Mutating a minibinder against a molybdenum-pterin binding domain protein

The binder covered a surface made mostly of strands, edged by loops and short helices, on a molybdenum-pterin binding domain protein from Campylobacter avium. Leucine and methionine side chains formed much of this surface, with charged residues around them. The binder, 91 residues long, laid its first two helices across it.

The target sequence, possibly a single domain of the protein: MNELEASFVGLEEEGCLSFVTARVDDCNFYILMLEAKALLEKANKIKLLFNENELLLFRNGELSSAENVFKARISDIKKGKILWQVFLSFNKHSLSAVVSAKQGILLDLKKDMQVSCHLKASDIMLKVV

The starting binder: DIELVKNFLETLLVILEAMKDKKLTREEYLLIFKYLKKIKFAIDRASPNGELKKKIDKLFETFYKSYANNKDFNVDDLKKFIEKLLKKVNQ

Backbone model:
Amino acid sequence: MNELEASFVGLEEEGCLSFVTARVDDCNFYILMLEAKALLEKANKIKLLFNENELLLFRNGELSSAENVFKARISDIKKGKILWQVFLSFNKHSLSAVVSAKQGILLDLKKDMQVSCHLKASDIMLKVV
Amino acid sequence: DIELVKNFLETLLVILEAMKDKKLTREEYLLIFKYLKKIKFAIDRASPNGELKKKIDKLFETFYKSYANNKDFNVDDLKKFIEKLLKKVNQ
């Protein structure tokens, strides 16, 4: 499970749907969830939580429907037969992604490579600190 | 980590309390599935062969079947199940 400390920036609502804007360092992050106002009452600090298999890795600067796009450097790779664990540095934060060995080979993922990370707003879980 | 499981269950209860008089729409089902999936992954890491895993797997299966068969799943029933899971975690 990846964790990023963030601050609450803003909230847009339509019915039960909440579109949350948060800030990690100088970067905006977006969360699509249910009823966020109930969680964010009087909250100053939040954490953004997402699974390692929810990060998409791009070698090039492609556009996607993911709301969250950030650059990271591959710091290490643990290569299994079926799955690779890709360790990432995003600013001073340590994250990891899990990709199939098939895609790790196809993309020629290597230590010290810079990649673009894509993460859907609906894949982030918000935790109040 | 069991503390992460506890935190996810508590957060989901806050969300469900805000929704308690509401039947789930298809969009709400999908977002709750993503939440339950995170709880299941956290339980699988913290208690892979325990009673919590059996309980969350049953909830996930029941919730999926309700969605797949276009059956209503009452928000209060989900809340009660999550409360029971949280009580088990705290034992």
């Amino acid at each position: 499970m990846n964790e990023l400390e963030a601050s609450f920036v803003g909230l847009e609502e339509e019915g039960c749907l909440s579109f949350v804007t948060a800030r990690v360092d100088d970067c905006n992050f977006y969360i699509l969830m249910l009823e966020a106002k109930a969680l964010l009452e009087k909250a100053n600090k939040i954490k953004l939580l997402f699974n390692e298999n929810e990060l998409l890795l791009f070698r090039n600067g492609e556009l996607s429907s993911a709301e969250n796009v950030f650059k990271a450097r591959i710091s290490d790779i643990k290569k299994g037969k079926i799955l690779w664990q890709v360790f990432l540095s995003f600013n001073k934060h340590s994250l990891s992604a899990v990709v199939s060995a098939k895609q790790g080979i196809l993309l020629d993922l290597k230590k010290d490579m810079q990649v673009s990370c894509h993460l859907k707003a609906s894949d982030i879980m918000l935790k109040v600190v | 980590d069991i503390e992460l499981v506890k935190n996810f269950l508590e957060t989901l209860l806050v969300i469900l309390e805000a929704m308690k008089d509401k039947k789930l729409t298809r969009e709400e089902y999908l977002l709750i599935f993503k939440y339950l999936k995170k709880i299941k992954f956290a339980i699988d890491r913290a208690s892979p062969n325990g009673e919590l895993k059996k309980k969350i797997d049953k909830l996930f299966e029941t919730f999926y079947k309700s969605y797949a068969n276009n059956k209503d799943f009452n928000v209060d029933d989900l809340k009660k199940f999550i409360e029971k899971l949280l009580k088990k975690v705290n034992q």

All structures and binding effects described here were computed, and none was measured. In each round a script mutated the parent sequence, meaning the best design up to that point, and the variant was compared with that parent.

Round 1 made N7T in the binder's first helix, and the prediction was essentially unchanged. Asn7 had rested against the target's Lys127, and threonine did the same. Either small polar side chain apparently sufficed for this contact. The parent sequence stayed as it was.

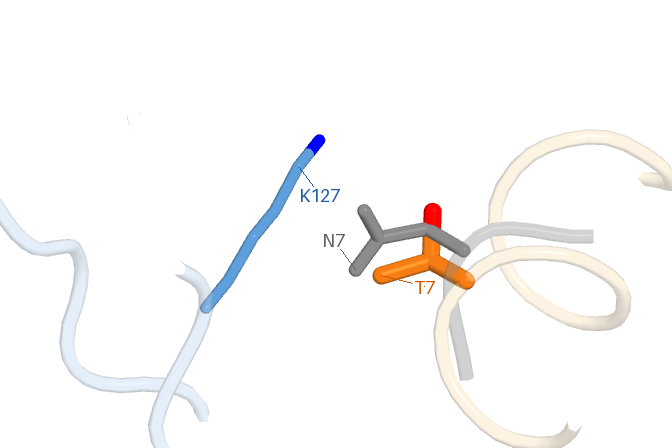
N7T beside the target's Lys127, with the old side chain gray, the new one orange and target residues blue. The close-ups each come from a single predicted structure, whose polar contacts are dashed; the text follows the consensus of the predictions, so the two can differ.

Round 2 tried T11Q, one turn further along, which came out ahead in the prediction. Thr11 had touched the target's Leu39. Glutamine kept that contact and added hydrogen bonds to the backbone of the target's Leu126 and Val128. Its longer side chain ends in an amide that can both donate and accept hydrogen bonds, a good match for exposed strand backbone and the likely source of the gain. Meanwhile, contact with the target's Cys16 passed from the binder's Glu28 to its Met19. This variant became the parent sequence.

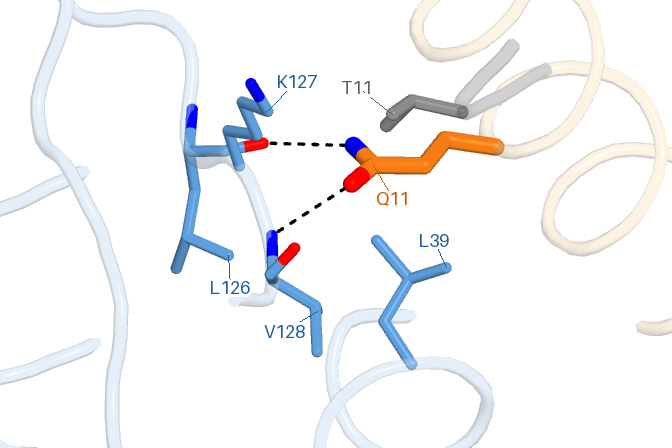
T11Q with the target's Leu39, Leu126, Lys127 and Val128.

In round 3, A18K in the first helix was disfavored by the calculation. Ala18 had sat against the target's Glu35. Lysine touched both Glu35 and Ala38 but formed no salt bridge, a reminder that neighboring opposite charges do not always pair. The binder's Phe41 picked up the target's Asn51, while its Met19 lost Cys16. The long side chain may have fitted less comfortably than alanine, and it was dropped.

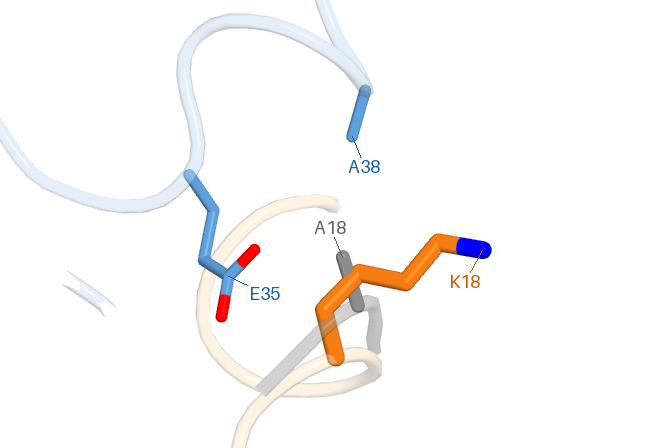
A18K with the target's Glu35 and Ala38.

Round 4 combined V14W, K22I and R45I, and fell far behind in the prediction. The variant could not be placed reliably on the target, so there were no new contacts to read. In the parent, Val14 of the first helix lay against the target's Ala38 and Leu39. Lys22, in the binder's connecting loop, only grazed Cys16, as Arg45 in the second helix did Met1. Tryptophan may have been too bulky for valine's space, but no mutation could be singled out, and none was kept.

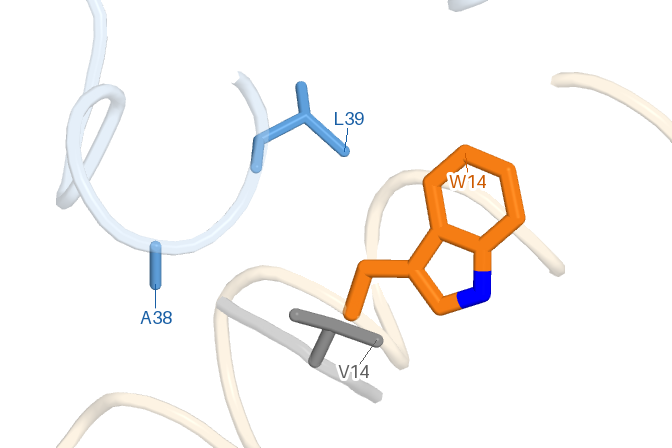
V14W with the target's Ala38 and Leu39.

Round 5 introduced Y35Q in the second helix and was predicted to be harmless, though no improvement. Glutamine leaned on the target's Met125 as tyrosine had, while the binder's Phe8 lost contact with the target's Leu49. An aromatic ring therefore seemed unnecessary at position 35. The parent sequence retained Tyr35.

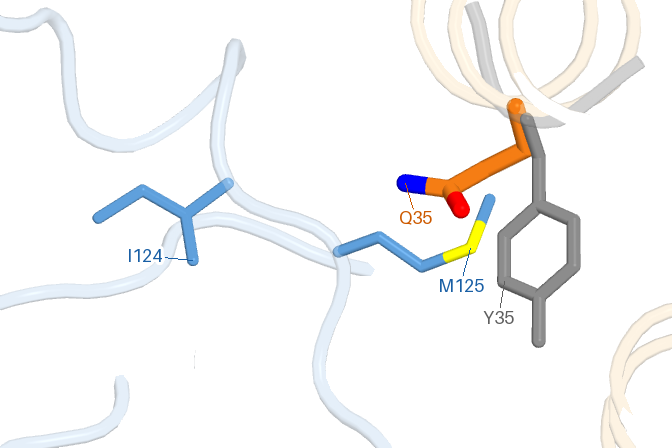
Y35Q with the target's Ile124 and Met125.

Round 6 brought F8S to the first helix, and the variant was far inferior by the score. Phe8 had covered the target's Leu49 and Met125, whereas serine only brushed Met125. Exchanging a large hydrophobic side chain for a small polar one probably left this greasy patch poorly covered. Phe8 stayed.

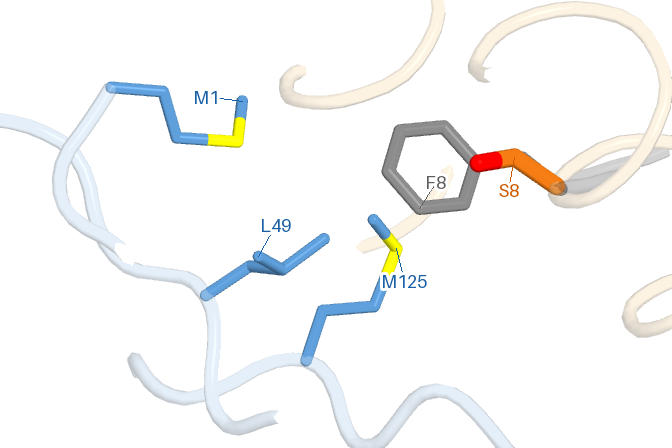
F8S with the target's Met1, Leu49 and Met125.

In round 7, Q11I, I32Y and K38R together were strongly disfavored by the calculation. No dependable model of the complex emerged. Isoleucine could not have made Gln11's side-chain hydrogen bonds to the target backbone. The other mutations, both in the second helix, replaced Ile32, which had touched the target's Leu34, and Lys38. That lysine had formed a salt bridge with the target's Glu54, hydrogen-bonded to the backbone of Asp123 and lain against Met1 and Met125. Losing the glutamine was a plausible cause, though not an isolated one, and the set was discarded.

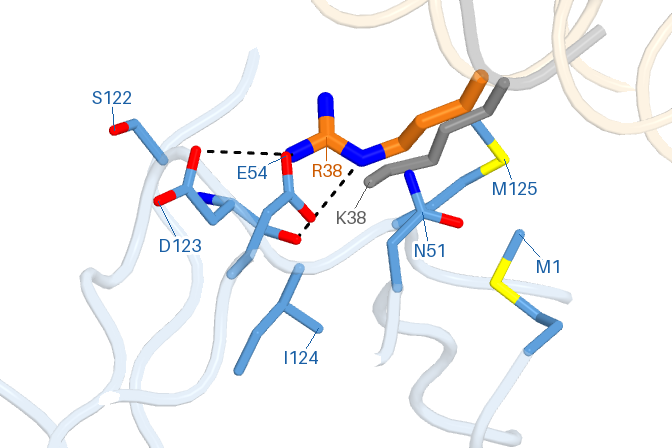
K38R with the target's Met1, Asn51, Glu54 and Ser122 through Met125.

Round 8 made M19L in the first helix and came out level with the parent in the prediction. Methionine had touched the target's Cys16 and Leu34, and leucine touched Cys16 and Glu35 instead. The binder's Lys22 also settled against Cys16 and formed a salt bridge with Glu35. These new contacts brought no clear net gain, so the mutation was not adopted in this round.

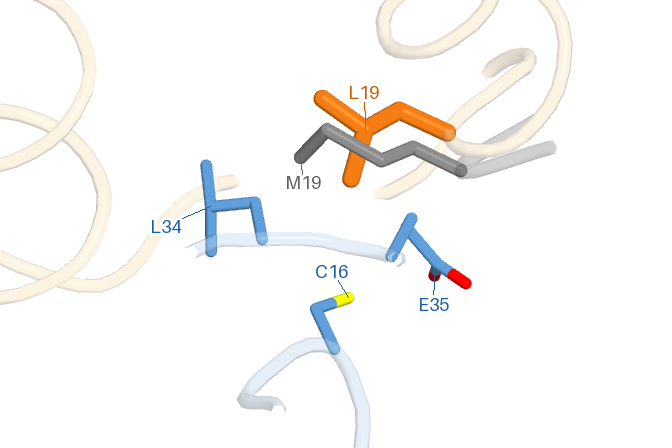
M19L with the target's Cys16, Leu34 and Glu35.

Round 9 joined F8A, A18F and Y35M, a combination predicted to be very harmful. The binder's position on the target became too uncertain to interpret. Alanine removed the ring that had covered the target's Leu49 and Met125, phenylalanine added bulk beside Glu35, and methionine replaced another neighbor of Met125. The result agreed with the earlier costs of shrinking position 8 and enlarging position 18, without separating them. Nothing was carried forward.

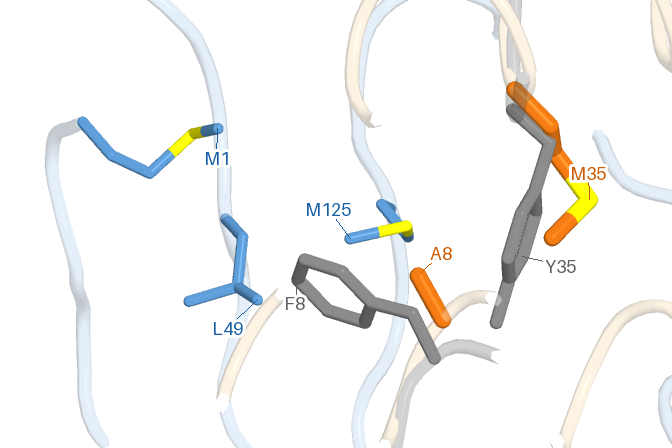
F8A and Y35M with the target's Met1, Leu49 and Met125.

With F8Y, K34S and R45E, round 10 ended far behind in the prediction. This variant also lacked a trustworthy bound structure. Lys34, in the binder's second helix, had made a hydrogen bond to the target's Ser122 and a salt bridge with Asp123, and serine has neither its reach nor its charge. Tyrosine added a hydroxyl at the hydrophobic position 8, and glutamate reversed the charge at position 45, near the target's Met1. Any of these might have contributed, and the parent sequence stood.

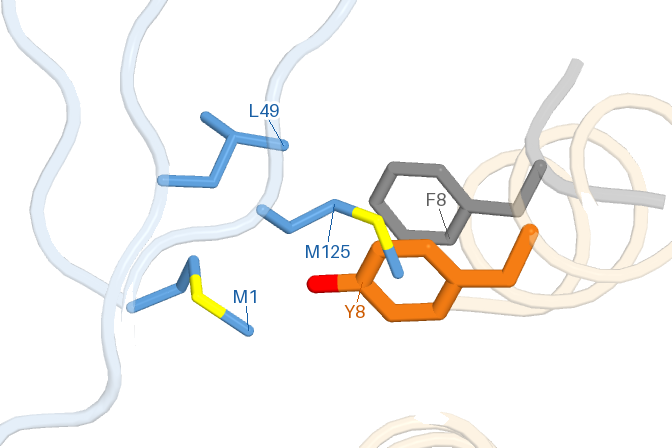
F8Y with the target's Met1, Leu49 and Met125.

Round 11 tested I32F, K34R and K38R, which the calculation heavily disfavored. Phe32 still met the target's Leu34. Arg34 touched Ser122 but lost lysine's hydrogen bond and salt bridge, and lay near the target's positively charged Lys120. Arg38 kept the links to Glu54 and the Asp123 backbone and gained a salt bridge with Asp123, while losing Met1. The binder's Glu28 regained Cys16, and its Met19 left Leu34. Preserving charge was evidently not enough, perhaps because arginine's broader tip fitted poorly at position 34. The individual effects were unresolved, and all three were dropped.

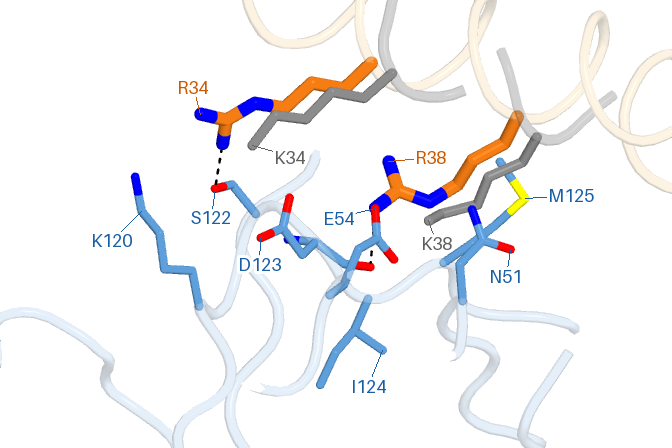
K38R and K34R with the target's Asn51, Glu54, Lys120 and Ser122 through Met125.

The Y35W, K38R and R45A variant of round 12 was inferior by the score. Trp35 remained on the target's Met125, and Arg38 maintained the Glu54 salt bridge and the hydrogen bond to the Asp123 backbone, though not the Met1 contact. Ala45 made no lasting contact, and the binder's Asn7 slipped off Lys127. These modest differences did not clearly explain the decline. The parent sequence was kept.

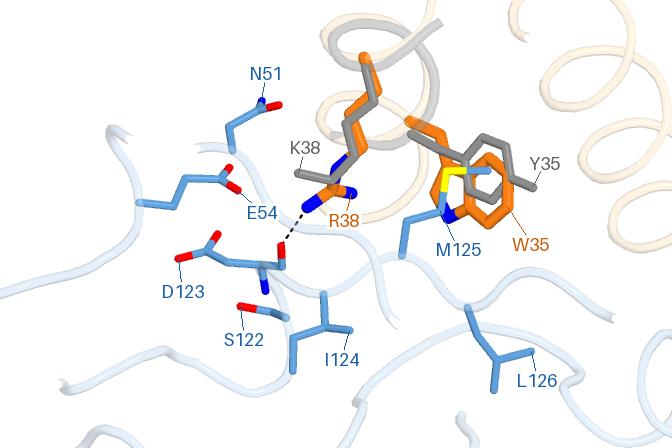
K38R and Y35W with the target's Asn51, Glu54 and Ser122 through Leu126.

Round 13 made K34Y alone, and it was predicted to be very harmful. The hydrogen bond to the target's Ser122 and the salt bridge with Asp123 disappeared, and tyrosine found no consistent partner. The target's Cys16 also passed from the binder's Met19 back to Glu28. As a single mutation, this was the clearest evidence that lysine's polar contacts mattered here, and Lys34 was retained.

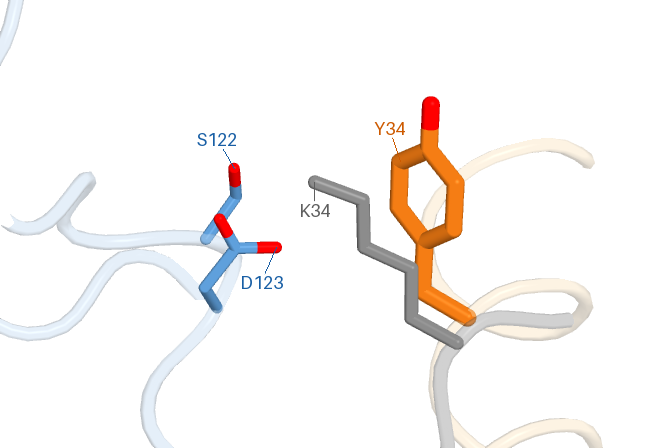
K34Y with the target's Ser122 and Asp123.

In round 14, K22E in the binder's loop came out behind in the prediction. Lysine's faint contact with the target's Cys16 vanished, and the binder's Met19 lost Cys16 too. The new negative charge may have been unwelcome near the target's Glu35, with which Lys22 had paired in round 8, although no direct repulsion appeared in the model. The mutation was rejected.

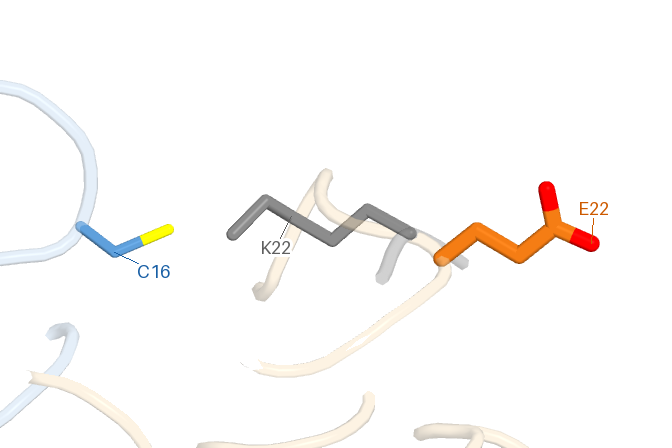
K22E with the target's Cys16.

Round 15 combined F8M, M19L and I32L, and was superior by the score. Met8 touched the target's Met1 and Met125, where phenylalanine had touched Leu49 and Met125. Leu32 of the binder kept isoleucine's contact with the target's Leu34. Leu19 repeated its round 8 arrangement against Cys16 and Glu35, with Lys22 again touching Cys16 and pairing with Glu35, and the binder's Glu28 reached the target's Leu17. All three mutations preserved hydrophobic character while altering shape, which may have improved the fit. Because M19L alone had made little difference, the gain probably required at least one of the others. All three entered the parent sequence.

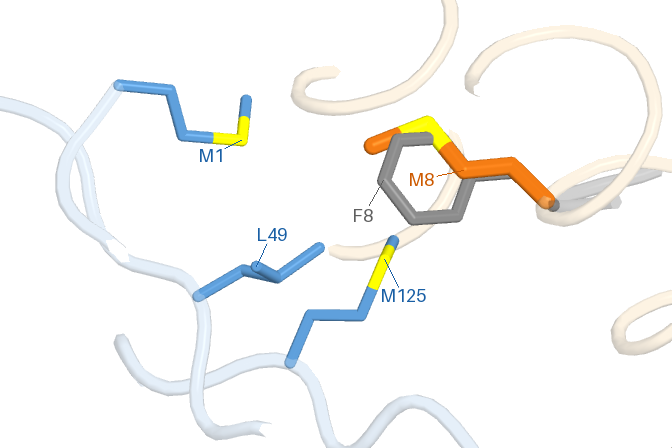
F8M with the target's Met1, Leu49 and Met125.

Round 16 tried L31I in the second helix, which the calculation neither favored nor disfavored. Isoleucine stayed against the target's Leu32, Met33 and Leu34 but lost leucine's contact with Ser122, while the binder's Glu28 gained a hydrogen bond to the Cys16 backbone. Either isomer seemed to cover this stretch adequately, and Leu31 remained.

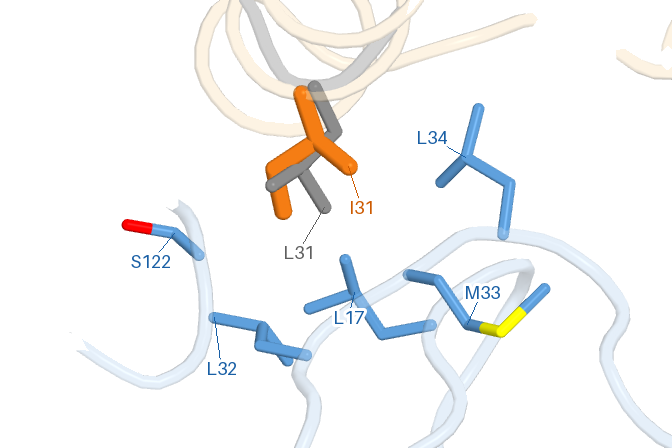
L31I with the target's Leu17, Leu32, Met33, Leu34 and Ser122.

Round 17 made A46Q, also in the second helix, and was predicted to be neutral. Neither alanine nor glutamine engaged the target consistently, which probably explained the indifference. The parent sequence did not change.

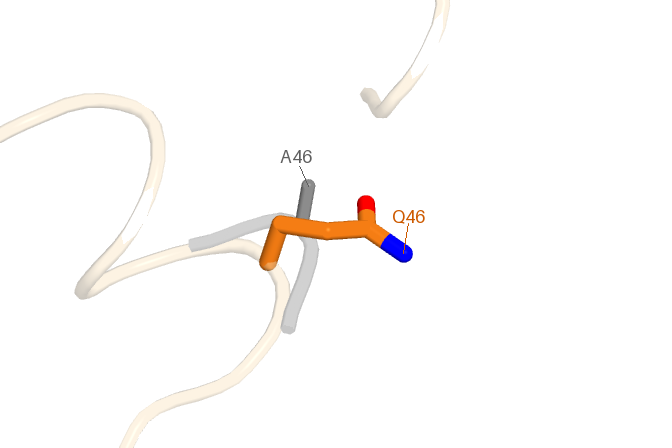
A46Q, with no target residue near enough to be drawn.

The best design overall was the round 15 variant, carrying F8M, T11Q, M19L and I32L. It came out far ahead of the starting binder in the prediction, and its interface was modelled with confidence.

The final sequence: DIELVKNMLEQLLVILEALKDKKLTREEYLLLFKYLKKIKFAIDRASPNGELKKKIDKLFETFYKSYANNKDFNVDDLKKFIEKLLKKVNQ

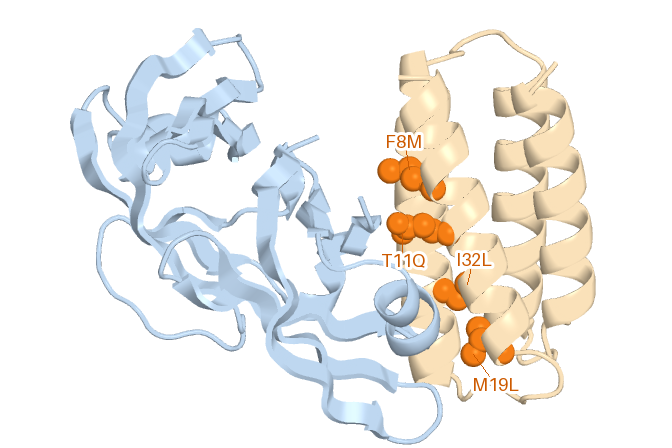
The final complex, with the target pale blue, the binder pale orange and side chains that differ from the start as orange spheres.

On this target, the predictions favored hydrophobic coverage combined with well-placed polar side chains. Binder position 8 did best with a sizeable nonpolar residue, methionine or phenylalanine, over the target's Met125. The binder's Val14 and Ile15 met the target's Leu39, and aliphatic residues at binder positions 15, 31 and 32 surrounded its Leu34. The favored polar partners were Gln11 for the target's Leu126 and Val128 backbone, and Lys34 for its Ser122 and Asp123. The binder's Lys38 paired with Glu54, and every variant with arginine there fell behind, although always in company with other mutations. Near the target's Cys16 and Glu35, the best design had a small Ala18, a hydrophobic residue at 19 and a positive Lys22. Binder positions 7, 35 and 46 tolerated the single mutations tried. The predictions argued against a small side chain at 8, lysine at 18, a negative charge at 22 and giving up the lysine at 34.